A helical protein surface that mixes exposed hydrocarbon with charged side chains poses a chemical problem: a binder must cover the nonpolar parts without stripping water from polar groups it cannot repay with a partner. The target here was TsaB, the dimerization subunit of the tRNA threonylcarbamoyltransferase complex, from a Bacillota bacterium, and the binder was a 71-residue miniprotein. All structures and effects on binding described here were computed, not measured in a laboratory.

Target sequence: MLILAVDTATTVASVALVEGERLVAEEVLNIPQRTHSERLLPVMARVLAGAGVEIEEVDGIAVSAGPGSFTGLRIGLGTGKGLAQALDKPLVTVPTLDALAYNYFFPGALVCPLLDAKQGYIYTALYRGEEAGLERLTDYLALTPAELTGLLAGREEPVIFSGDAIGLCGEAVAKTGARAFLVPAASRLPRASSVAFLGRRALEENPGGVPLTVEPLYVRKSAAEINLEKKESDSGGGNG

Starting binder sequence: MFESVEEALEVIEFMLDSLKDYKDIESKILKLALKGLEKSLKSRDSDPEYNRAYYKLLRVFIKFFKRIINR

Co-folded model of the target and the binder:
Amino acid sequence: MLILAVDTATTVASVALVEGERLVAEEVLNIPQRTHSERLLPVMARVLAGAGVEIEEVDGIAVSAGPGSFTGLRIGLGTGKGLAQALDKPLVTVPTLDALAYNYFFPGALVCPLLDAKQGYIYTALYRGEEAGLERLTDYLALTPAELTGLLAGREEPVIFSGDAIGLCGEAVAKTGARAFLVPAASRLPRASSVAFLGRRALEENPGGVPLTVEPLYVRKSAAEINLEKKESDSGGGNG
Amino acid sequence: MFESVEEALEVIEFMLDSLKDYKDIESKILKLALKGLEKSLKSRDSDPEYNRAYYKLLRVFIKFFKRIINR
């Protein structure tokens, strides 16, 4: 099963081809102060050409579906939908945080990917490393760095931090202390190879993939903001 | 900004016709993505939110198109 995967959820652009458990080819663009999602097609062309693979040979398309950049997600998912529709091949989506956590994990350690959500927020979820994968322990969250400190409070496992927002979360990392481990720099980037491997597993479980009407993953903001939204809804009509 | 689905479809068809003789991989990928977007636009009803999202994506595909023809 040959999977073409795309991740444009951040300013990074990544494309990968995987066949079974083999990474065939991957390109990652992360040039400073540039948004790379508009370069998606040249990257795809280079990955396919380098692998000697025609686009029609692909068995499925995997796309990072968020949370992340609104524009980047639309480009990646829209391109994936267009290709899947035109080729009559299945489309699968992979949560951005799942793929980022999958870049680097260790059995028994917690994995805490951190993405800059702008406006003082970060996207995150907490995972536990297992022998061959990850168990997600929380919802996908949009938190302040202070709220992240609370999420990690009372945890005694080693914590592996990744993503582009580690620097925004200095207090949470400092409070984790000697148990905190930062992934190597290359593993902090969104990787289409991780999208492809997780997408392949998802297609094995659901060979038809997802409907082409699929939308980007929406991540609720902090608990206070969620509670405010609930109060507004409840006061508006008591919600029958 | 596109004002209607019909305007968007005309732009898609113009780009597809302009690329009909291009055989390189990048052009092939763009043509496939445009055909997929065209199918989606033709099957869409009156939901303004979907249409706005598709119009923004079409503007990205226009940038891809210009890149290809101006190489």

In the starting model, the binder's second helix lay along the target's Leu41 to Ala49 and reached Ile55 and Leu83 to Leu87. Its third helix met the target's Glu38, Arg74, Ile75 and Gly78. Each variant was compared with its parent, the best design up to that point.

## Variant 1: Phe64→Asn

Phe64→Asn, in the binder's third helix, raised predicted affinity. The phenyl ring had rested against the target's Glu38 and Leu41, whereas Asn kept only the Leu41 contact. A small amide may suit the neighborhood of a carboxylate better than a bulky ring. Elsewhere, binder Glu26 gained contact with target Ala45, and binder Lys28 left target Ile55. This variant became the parent.

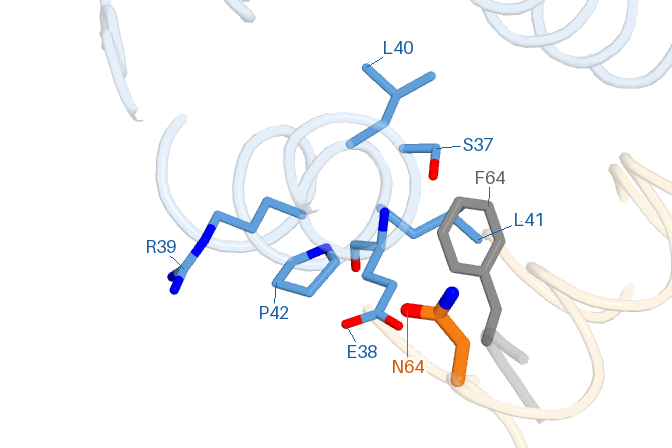
Phe64→Asn beside target Glu38 and Leu41, with the old side chain in gray, the new one in orange and target residues in blue. The close-ups each come from a single predicted structure, whose polar contacts are dashed; only those that persist from model to model count as bonds in the text.

## Variant 2: Arg67→Trp

Arg67→Trp made predicted binding much weaker. Arg67, farther along the third helix, had only grazed the target's Pro42, and with Trp the complex could not be modelled with confidence. A rigid indole may be hard to accommodate here, but the contacts did not establish a cause.

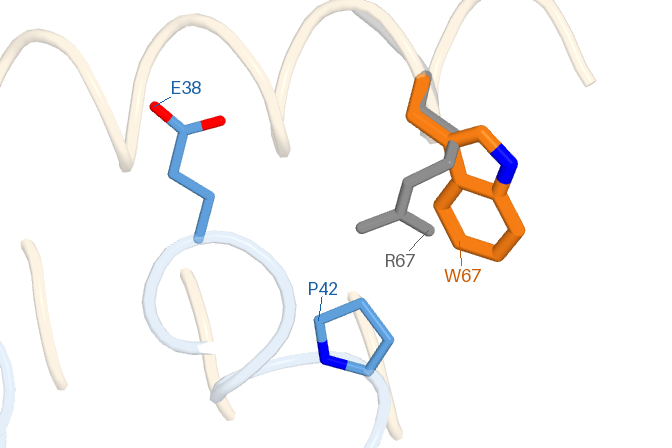
Arg67→Trp near target Glu38 and Pro42.

## Variant 3: Ile25→Thr

With Ile25→Thr in the second helix, predicted affinity rose sharply. Ile had packed against the target's Ala45 and Leu48, and Thr retained Ala45. Binder Ile29 now reached target Leu83, and binder Asn64 formed a hydrogen bond to the backbone of target Glu38, although binder Ala53 drew away from target Arg74. Thr keeps the β-branched shape of Ile with less bulk, which may have let the helices settle more favorably. The mutation was carried forward.

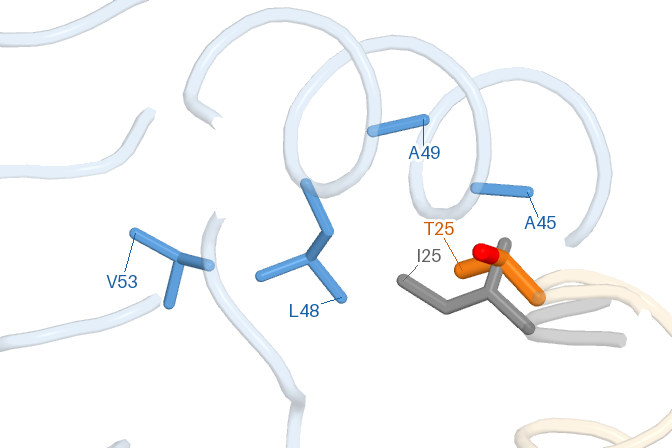
Ile25→Thr facing target Ala45, Leu48, Ala49 and Val53.

## Variant 4: Leu57→Arg

Leu57→Arg was a far poorer predicted binder. Leu57, in the third helix, had covered the target's Ile75 and Gly78. Arg stayed against Gly78 and hydrogen-bonded to its backbone but abandoned Ile75. The binder also lost Ile29's contact with target Leu83 and Asn64's backbone hydrogen bond. Glycine leaves a shallow hollow on a helix, which probably suits a nonpolar side chain better than a guanidinium group.

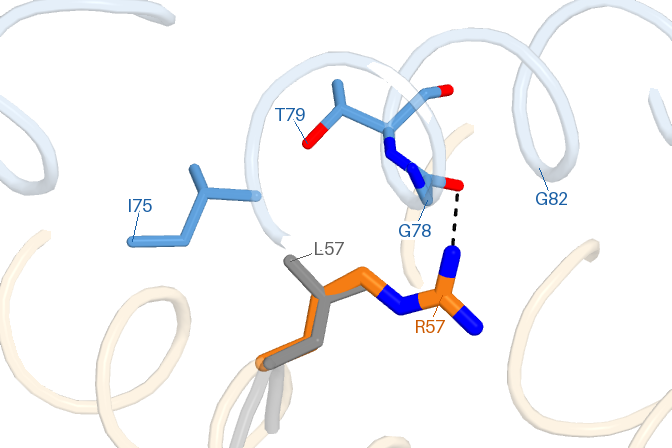
Leu57→Arg against target Ile75, Gly78, Thr79 and Gly82.

## Variant 5: Ala33→Ser/Leu37→Glu

The double mutant Ala33→Ser/Leu37→Glu underperformed badly in silico. Both second-helix positions had lightly touched the target's Gly82, and Ala33 also its Leu83. The replacements remained in loose contact, with Ser extending toward Thr79 and Glu toward Gly78. Binder Ile29 lost target Leu83, and binder Tyr50 lost its hydrogen bond to target Glu215. Desolvating polar groups over this glycine-rich surface may have been costly, though neither mutation was tested alone.

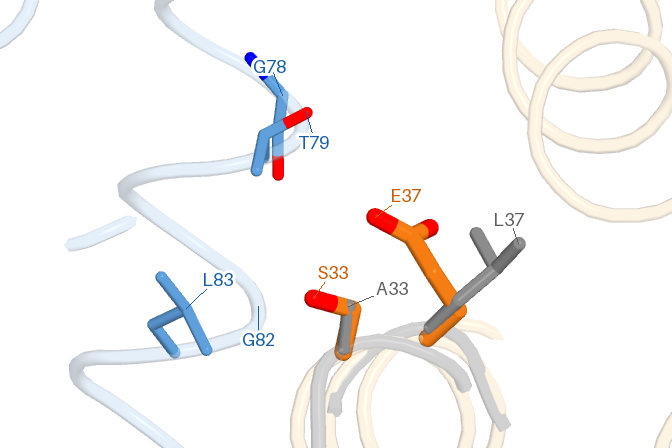
Ala33→Ser/Leu37→Glu over target Gly78, Thr79, Gly82 and Leu83.

## Variant 6: Leu30→Ala/Lys39→Arg

Predicted affinity fell steeply with Leu30→Ala/Lys39→Arg. In the parent's second helix, Leu30 had packed against target Leu41 and Lys39 against target Gln85. The variant gave no reliable binding geometry. Shortening Leu removes nonpolar surface, whereas Arg preserves the charge of Lys, so the former was the likelier cause, but this pair alone could not separate them.

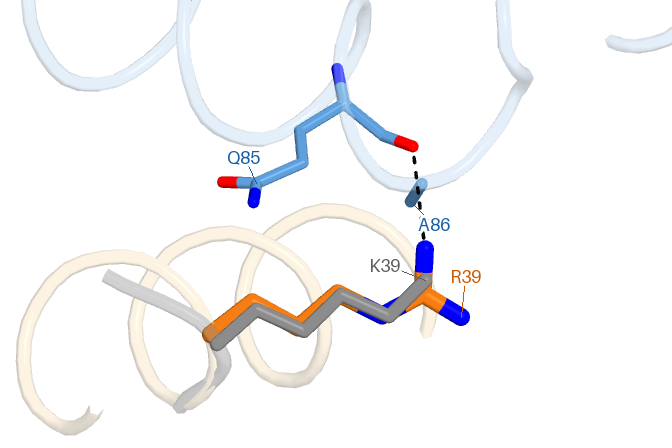
Lys39→Arg near target Gln85 and Ala86.

## Variant 7: Ala53→Gln/Lys56→Glu

Ala53→Gln/Lys56→Glu, in the third helix, gave stronger predicted binding. Binder Lys56 had made no persistent target contact, while Glu in its place formed a salt bridge with the target's Arg74. Gln53 brushed Arg74, as Ala had, and also the target's Glu215. Replacing a like charge with an opposite one near Arg74 was a plausible explanation, although the individual contributions were not isolated. Both mutations entered the parent.

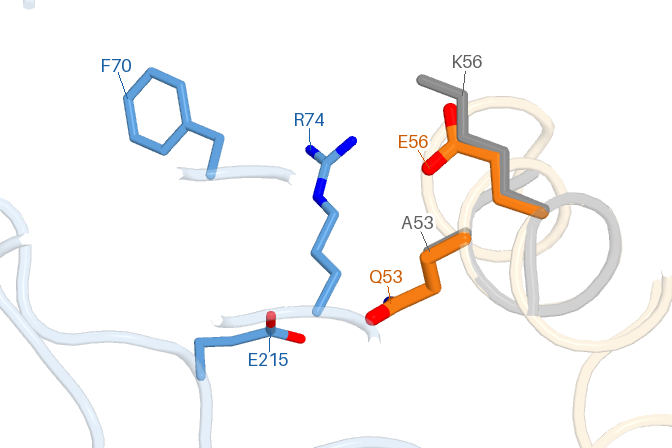
Ala53→Gln/Lys56→Glu near target Phe70, Arg74 and Glu215.

## Variant 8: Leu32→Pro

Leu32→Pro greatly weakened predicted binding. Leu32 had projected from the second helix into a nonpolar patch formed by the target's Ile55, Ala86 and Leu87, and Pro met only Leu83. Binder Gln53 moved onto target Arg74, but binder Glu26 left target Ala45 and binder Lys28 lost its salt bridge to target Glu56. Proline lacks both leucine's reach and a backbone NH, so it probably emptied the patch and strained the helix.

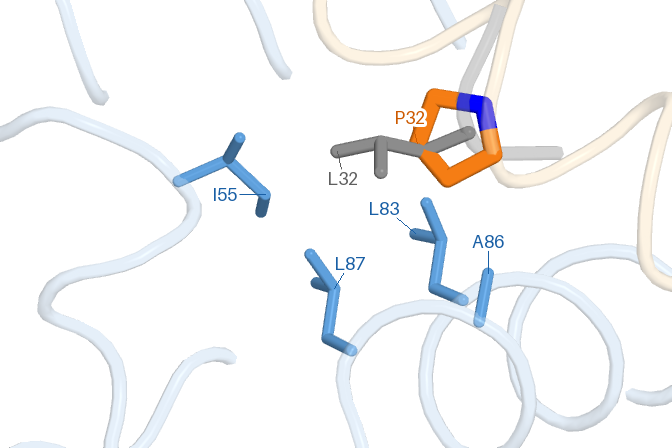
Leu32→Pro beside target Ile55, Leu83, Ala86 and Leu87.

## Variant 9: Lys39→His

Lys39→His left predicted affinity essentially unchanged, and the parent was kept. His lay against the target's Gln85 as Lys had, while neighboring binder Ser40 lost its hydrogen bond to that residue. Neither that bond nor a full positive charge here appeared critical.

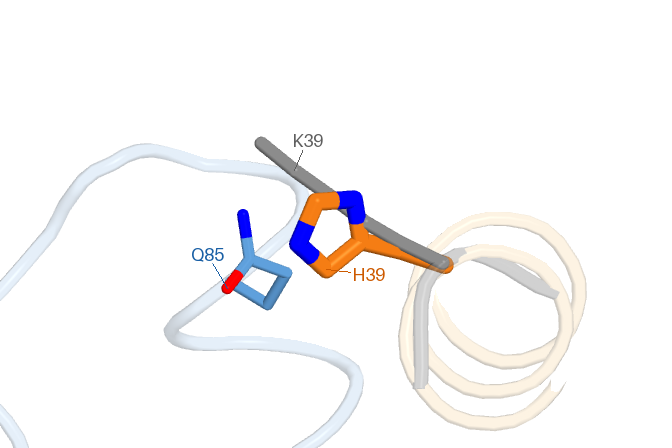
Lys39→His next to target Gln85.

## Variant 10: Ile69→Lys

Ile69→Lys performed about as well as the parent in silico and was not adopted. Neither side chain at this position, near the end of the third helix, made lasting contact with the target, which probably explained the tolerance for a charge.

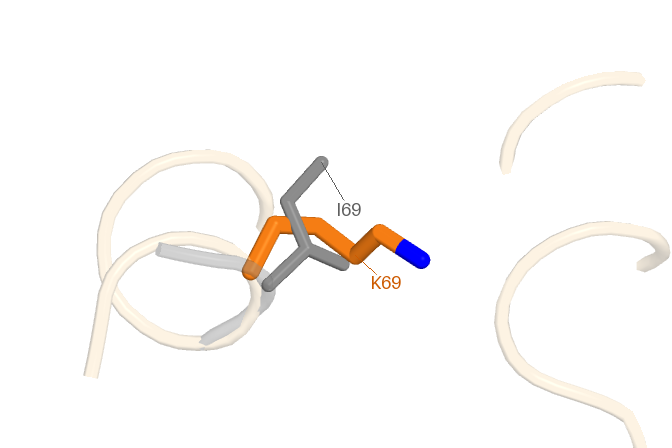
Ile69→Lys, with no target residue close enough to be drawn.

## Variant 11: Leu32→Gln/Asn64→Gln

Predicted binding was far weaker for Leu32→Gln/Asn64→Gln. Gln32 kept the target's Leu87 but gave up Ile55 and Ala86, and it hydrogen-bonded to target Glu56, whose salt bridge with binder Lys28 disappeared. Gln64 lay against target Glu38 and Leu41, with its backbone hydrogen bond shifted from Glu38 to Ser37. Binder Leu57 and Val60 lost target Ile75 and Glu38, respectively. Poorer coverage of the nonpolar patch would agree with the proline result, but the longer amide at 64 may also have contributed.

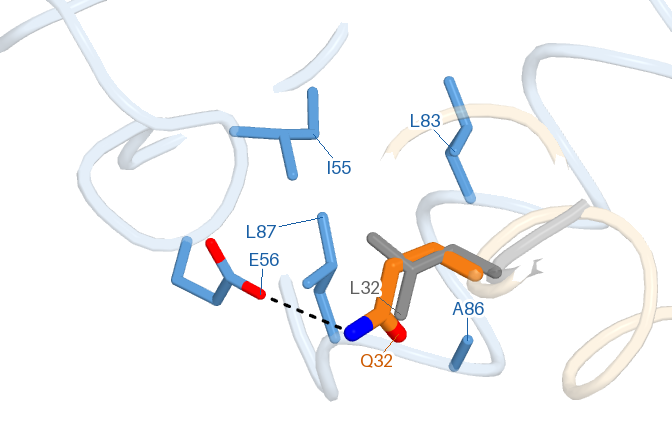
Leu32→Gln beside target Ile55, Glu56, Leu83, Ala86 and Leu87.

## Variant 12: Lys39→Arg

On its own, Lys39→Arg had no appreciable effect on predicted affinity and was not retained. Arg preserved the packing against target Gln85 and added a hydrogen bond to its backbone, while binder Gln53 closed on target Arg74. This tolerance pointed to Leu30→Ala as the damaging mutation in variant 6, although the parent had since changed.

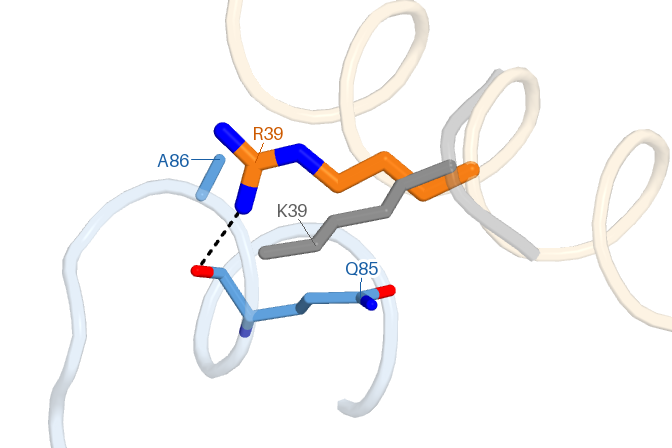
Lys39→Arg alongside target Gln85 and Ala86.

## Variant 13: Ile29→Val/Lys39→His

Ile29→Val/Lys39→His was comparable to the parent as a predicted binder and did not replace it. Ile29, in the second helix, had contacted the target's Leu41, Met44, Ala45, Leu48 and Leu83, whereas Val packed only against Ile55. His39 again rested on target Gln85, which lost its hydrogen bond to binder Ser40. The contacts did not explain why losing so much packing cost so little.

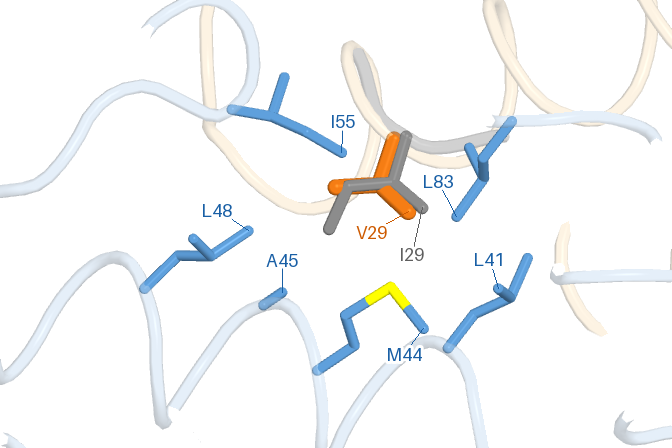
Ile29→Val among target Leu41, Met44, Ala45, Leu48, Ile55 and Leu83.

## Variant 14: Asn64→His

Asn64→His lowered predicted affinity. Asn had hydrogen-bonded to the backbone of target Glu38 and packed against Leu41. His bonded to the Ser37 backbone instead and lay against Ser37, Glu38 and Leu41, while binder Val60 and Phe61 lost target Glu38 and Leu41, respectively. Since Asn had also outperformed Phe, a ring here may crowd the site and hold neighboring residues away.

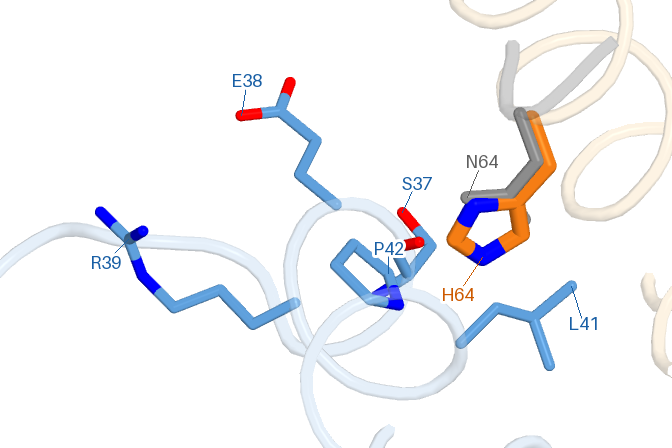
Asn64→His against target Ser37, Glu38 and Leu41.

## Variant 15: Lys63→Pro

Lys63→Pro was a poorer predicted binder. Lys had lain against the target's Glu38, and Pro made no stable contact. Binder Leu57, Val60 and Phe61 lost target Ile75, Glu38 and Leu41, respectively. New interactions of binder Glu26 with target Leu41, and of binder Asn64 with the target Ser37 backbone, did not compensate. Proline probably distorted the third helix while also removing a favorable charge.

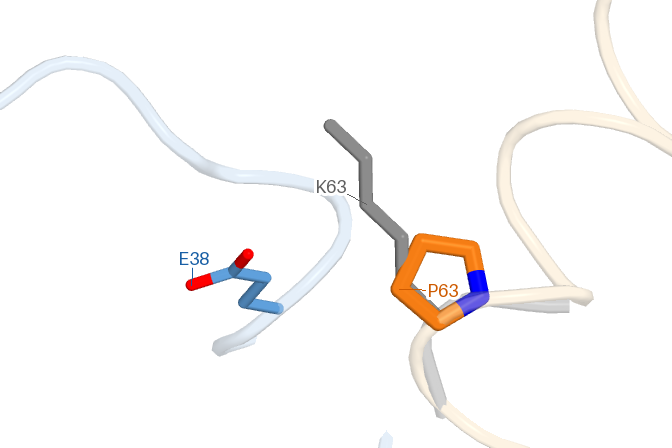
Lys63→Pro opposite target Glu38.

## Variant 16: Tyr50→Glu/Leu57→Lys

Tyr50→Glu/Leu57→Lys caused a large fall in predicted affinity, and no dependable complex emerged. In the parent's third helix, Tyr50 had skimmed the target's Lys81, Thr213 and Glu215, and Leu57 had covered its Ile75 and Gly78. The result matched the earlier penalty for a cation at 57, but repulsion between binder Glu50 and target Glu215 could not be excluded.

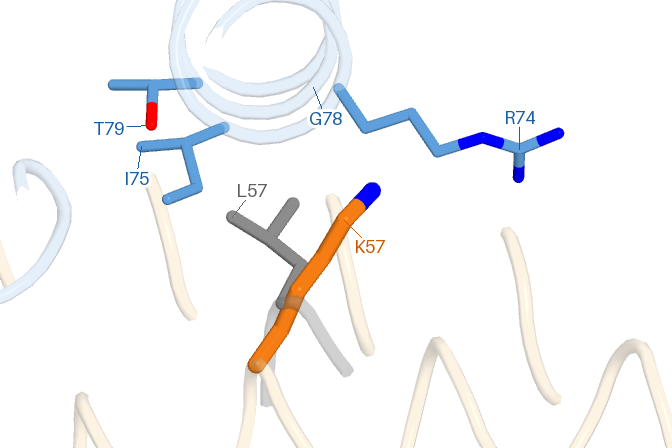
Leu57→Lys near target Arg74, Ile75, Gly78 and Thr79.

## Variant 17: Thr25→Asn

Thr25→Asn underperformed the parent in silico. In this parent, Thr touched both Ala45 and Leu48 of the target, whereas Asn kept only Ala45. Binder Ile29 also lost Leu48, and binder Val60 and Phe61 lost target Glu38 and Leu41. Binder Glu26, Leu32 and Asn64 gained contacts with target Leu41, Leu83 and Ser37, respectively, suggesting a shifted fit. Thr may offer a useful compromise, being smaller than Ile yet carrying a methyl group that Asn lacks.

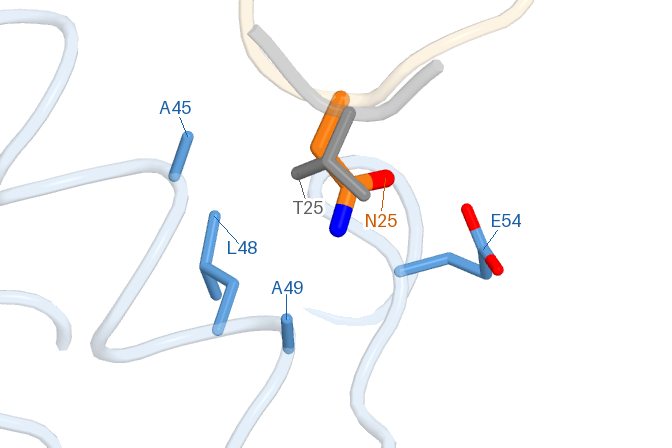
Thr25→Asn facing target Ala45, Leu48, Ala49 and Glu54.

## Variant 18: Ser4→Thr/Lys39→His

Predicted binding held level with Ser4→Thr/Lys39→His, so the parent stood. Position 4, in a binder loop, made no sustained target contact with either side chain. His39 again lay against target Gln85 at the expense of binder Ser40's hydrogen bond, and binder Lys28 regained target Ile55. The outcome resembled that of His39 alone.

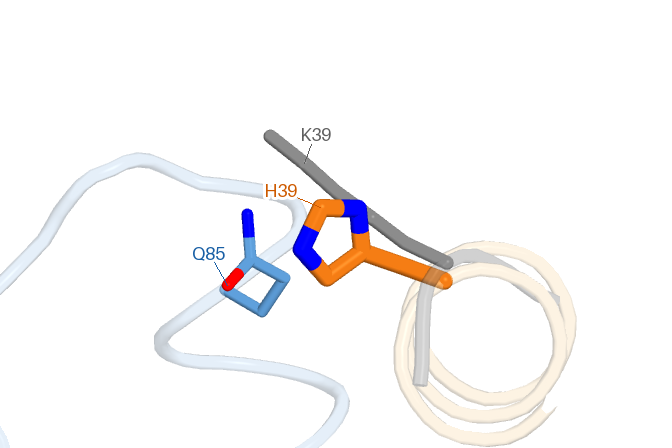
Lys39→His adjacent to target Gln85.

## The resulting design

The best design was variant 7, which carried Ile25→Thr/Ala53→Gln/Lys56→Glu/Phe64→Asn. It was a far better predicted binder than the starting design, and its interface was modelled with confidence.

Final binder sequence: MFESVEEALEVIEFMLDSLKDYKDTESKILKLALKGLEKSLKSRDSDPEYNRQYYELLRVFIKNFKRIINR

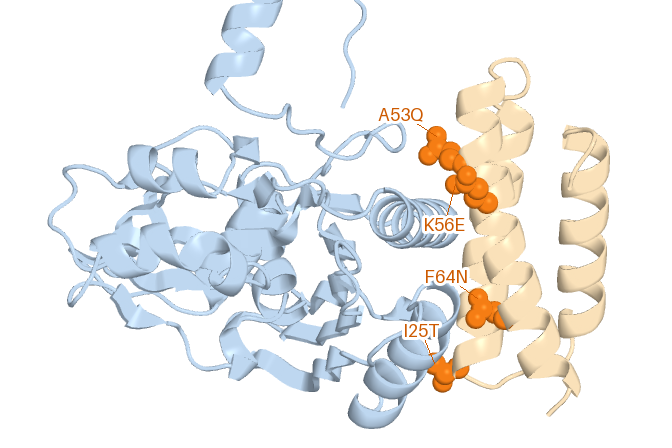
The final complex, with the target in pale blue, the binder in pale orange and side chains that differ from the start as orange spheres.

## What the predictions favored

The predictions favored intact helices presenting aliphatic side chains to the target's nonpolar patches: binder Leu32 against Ile55, Ala86 and Leu87, Leu57 against Ile75 and Gly78, and probably Leu30 against Leu41. Binder Ile29 spanned the target surface from Leu41 to Leu48, though Val was tolerated. Compact polar residues were preferred at either side, with binder Thr25 against target Ala45 and Leu48, and binder Asn64 at the target Glu38 backbone.

Complementary charges bordered this core. Binder Lys28 paired with target Glu54 and Glu56, binder Lys63 lay by target Glu38, and binder Glu56, introduced together with Gln53, paired with target Arg74. Binder position 39 accepted Lys, Arg or His, and position 69 accepted Lys.

The predictions disfavored proline at binder positions 32 and 63, rings at 64, Trp at 67 and a positive charge at 57. Paired mutations also argued, less conclusively, against polar residues at 32, 33 and 37. A new hydrogen bond was not enough to preserve predicted affinity when nonpolar packing was lost with it.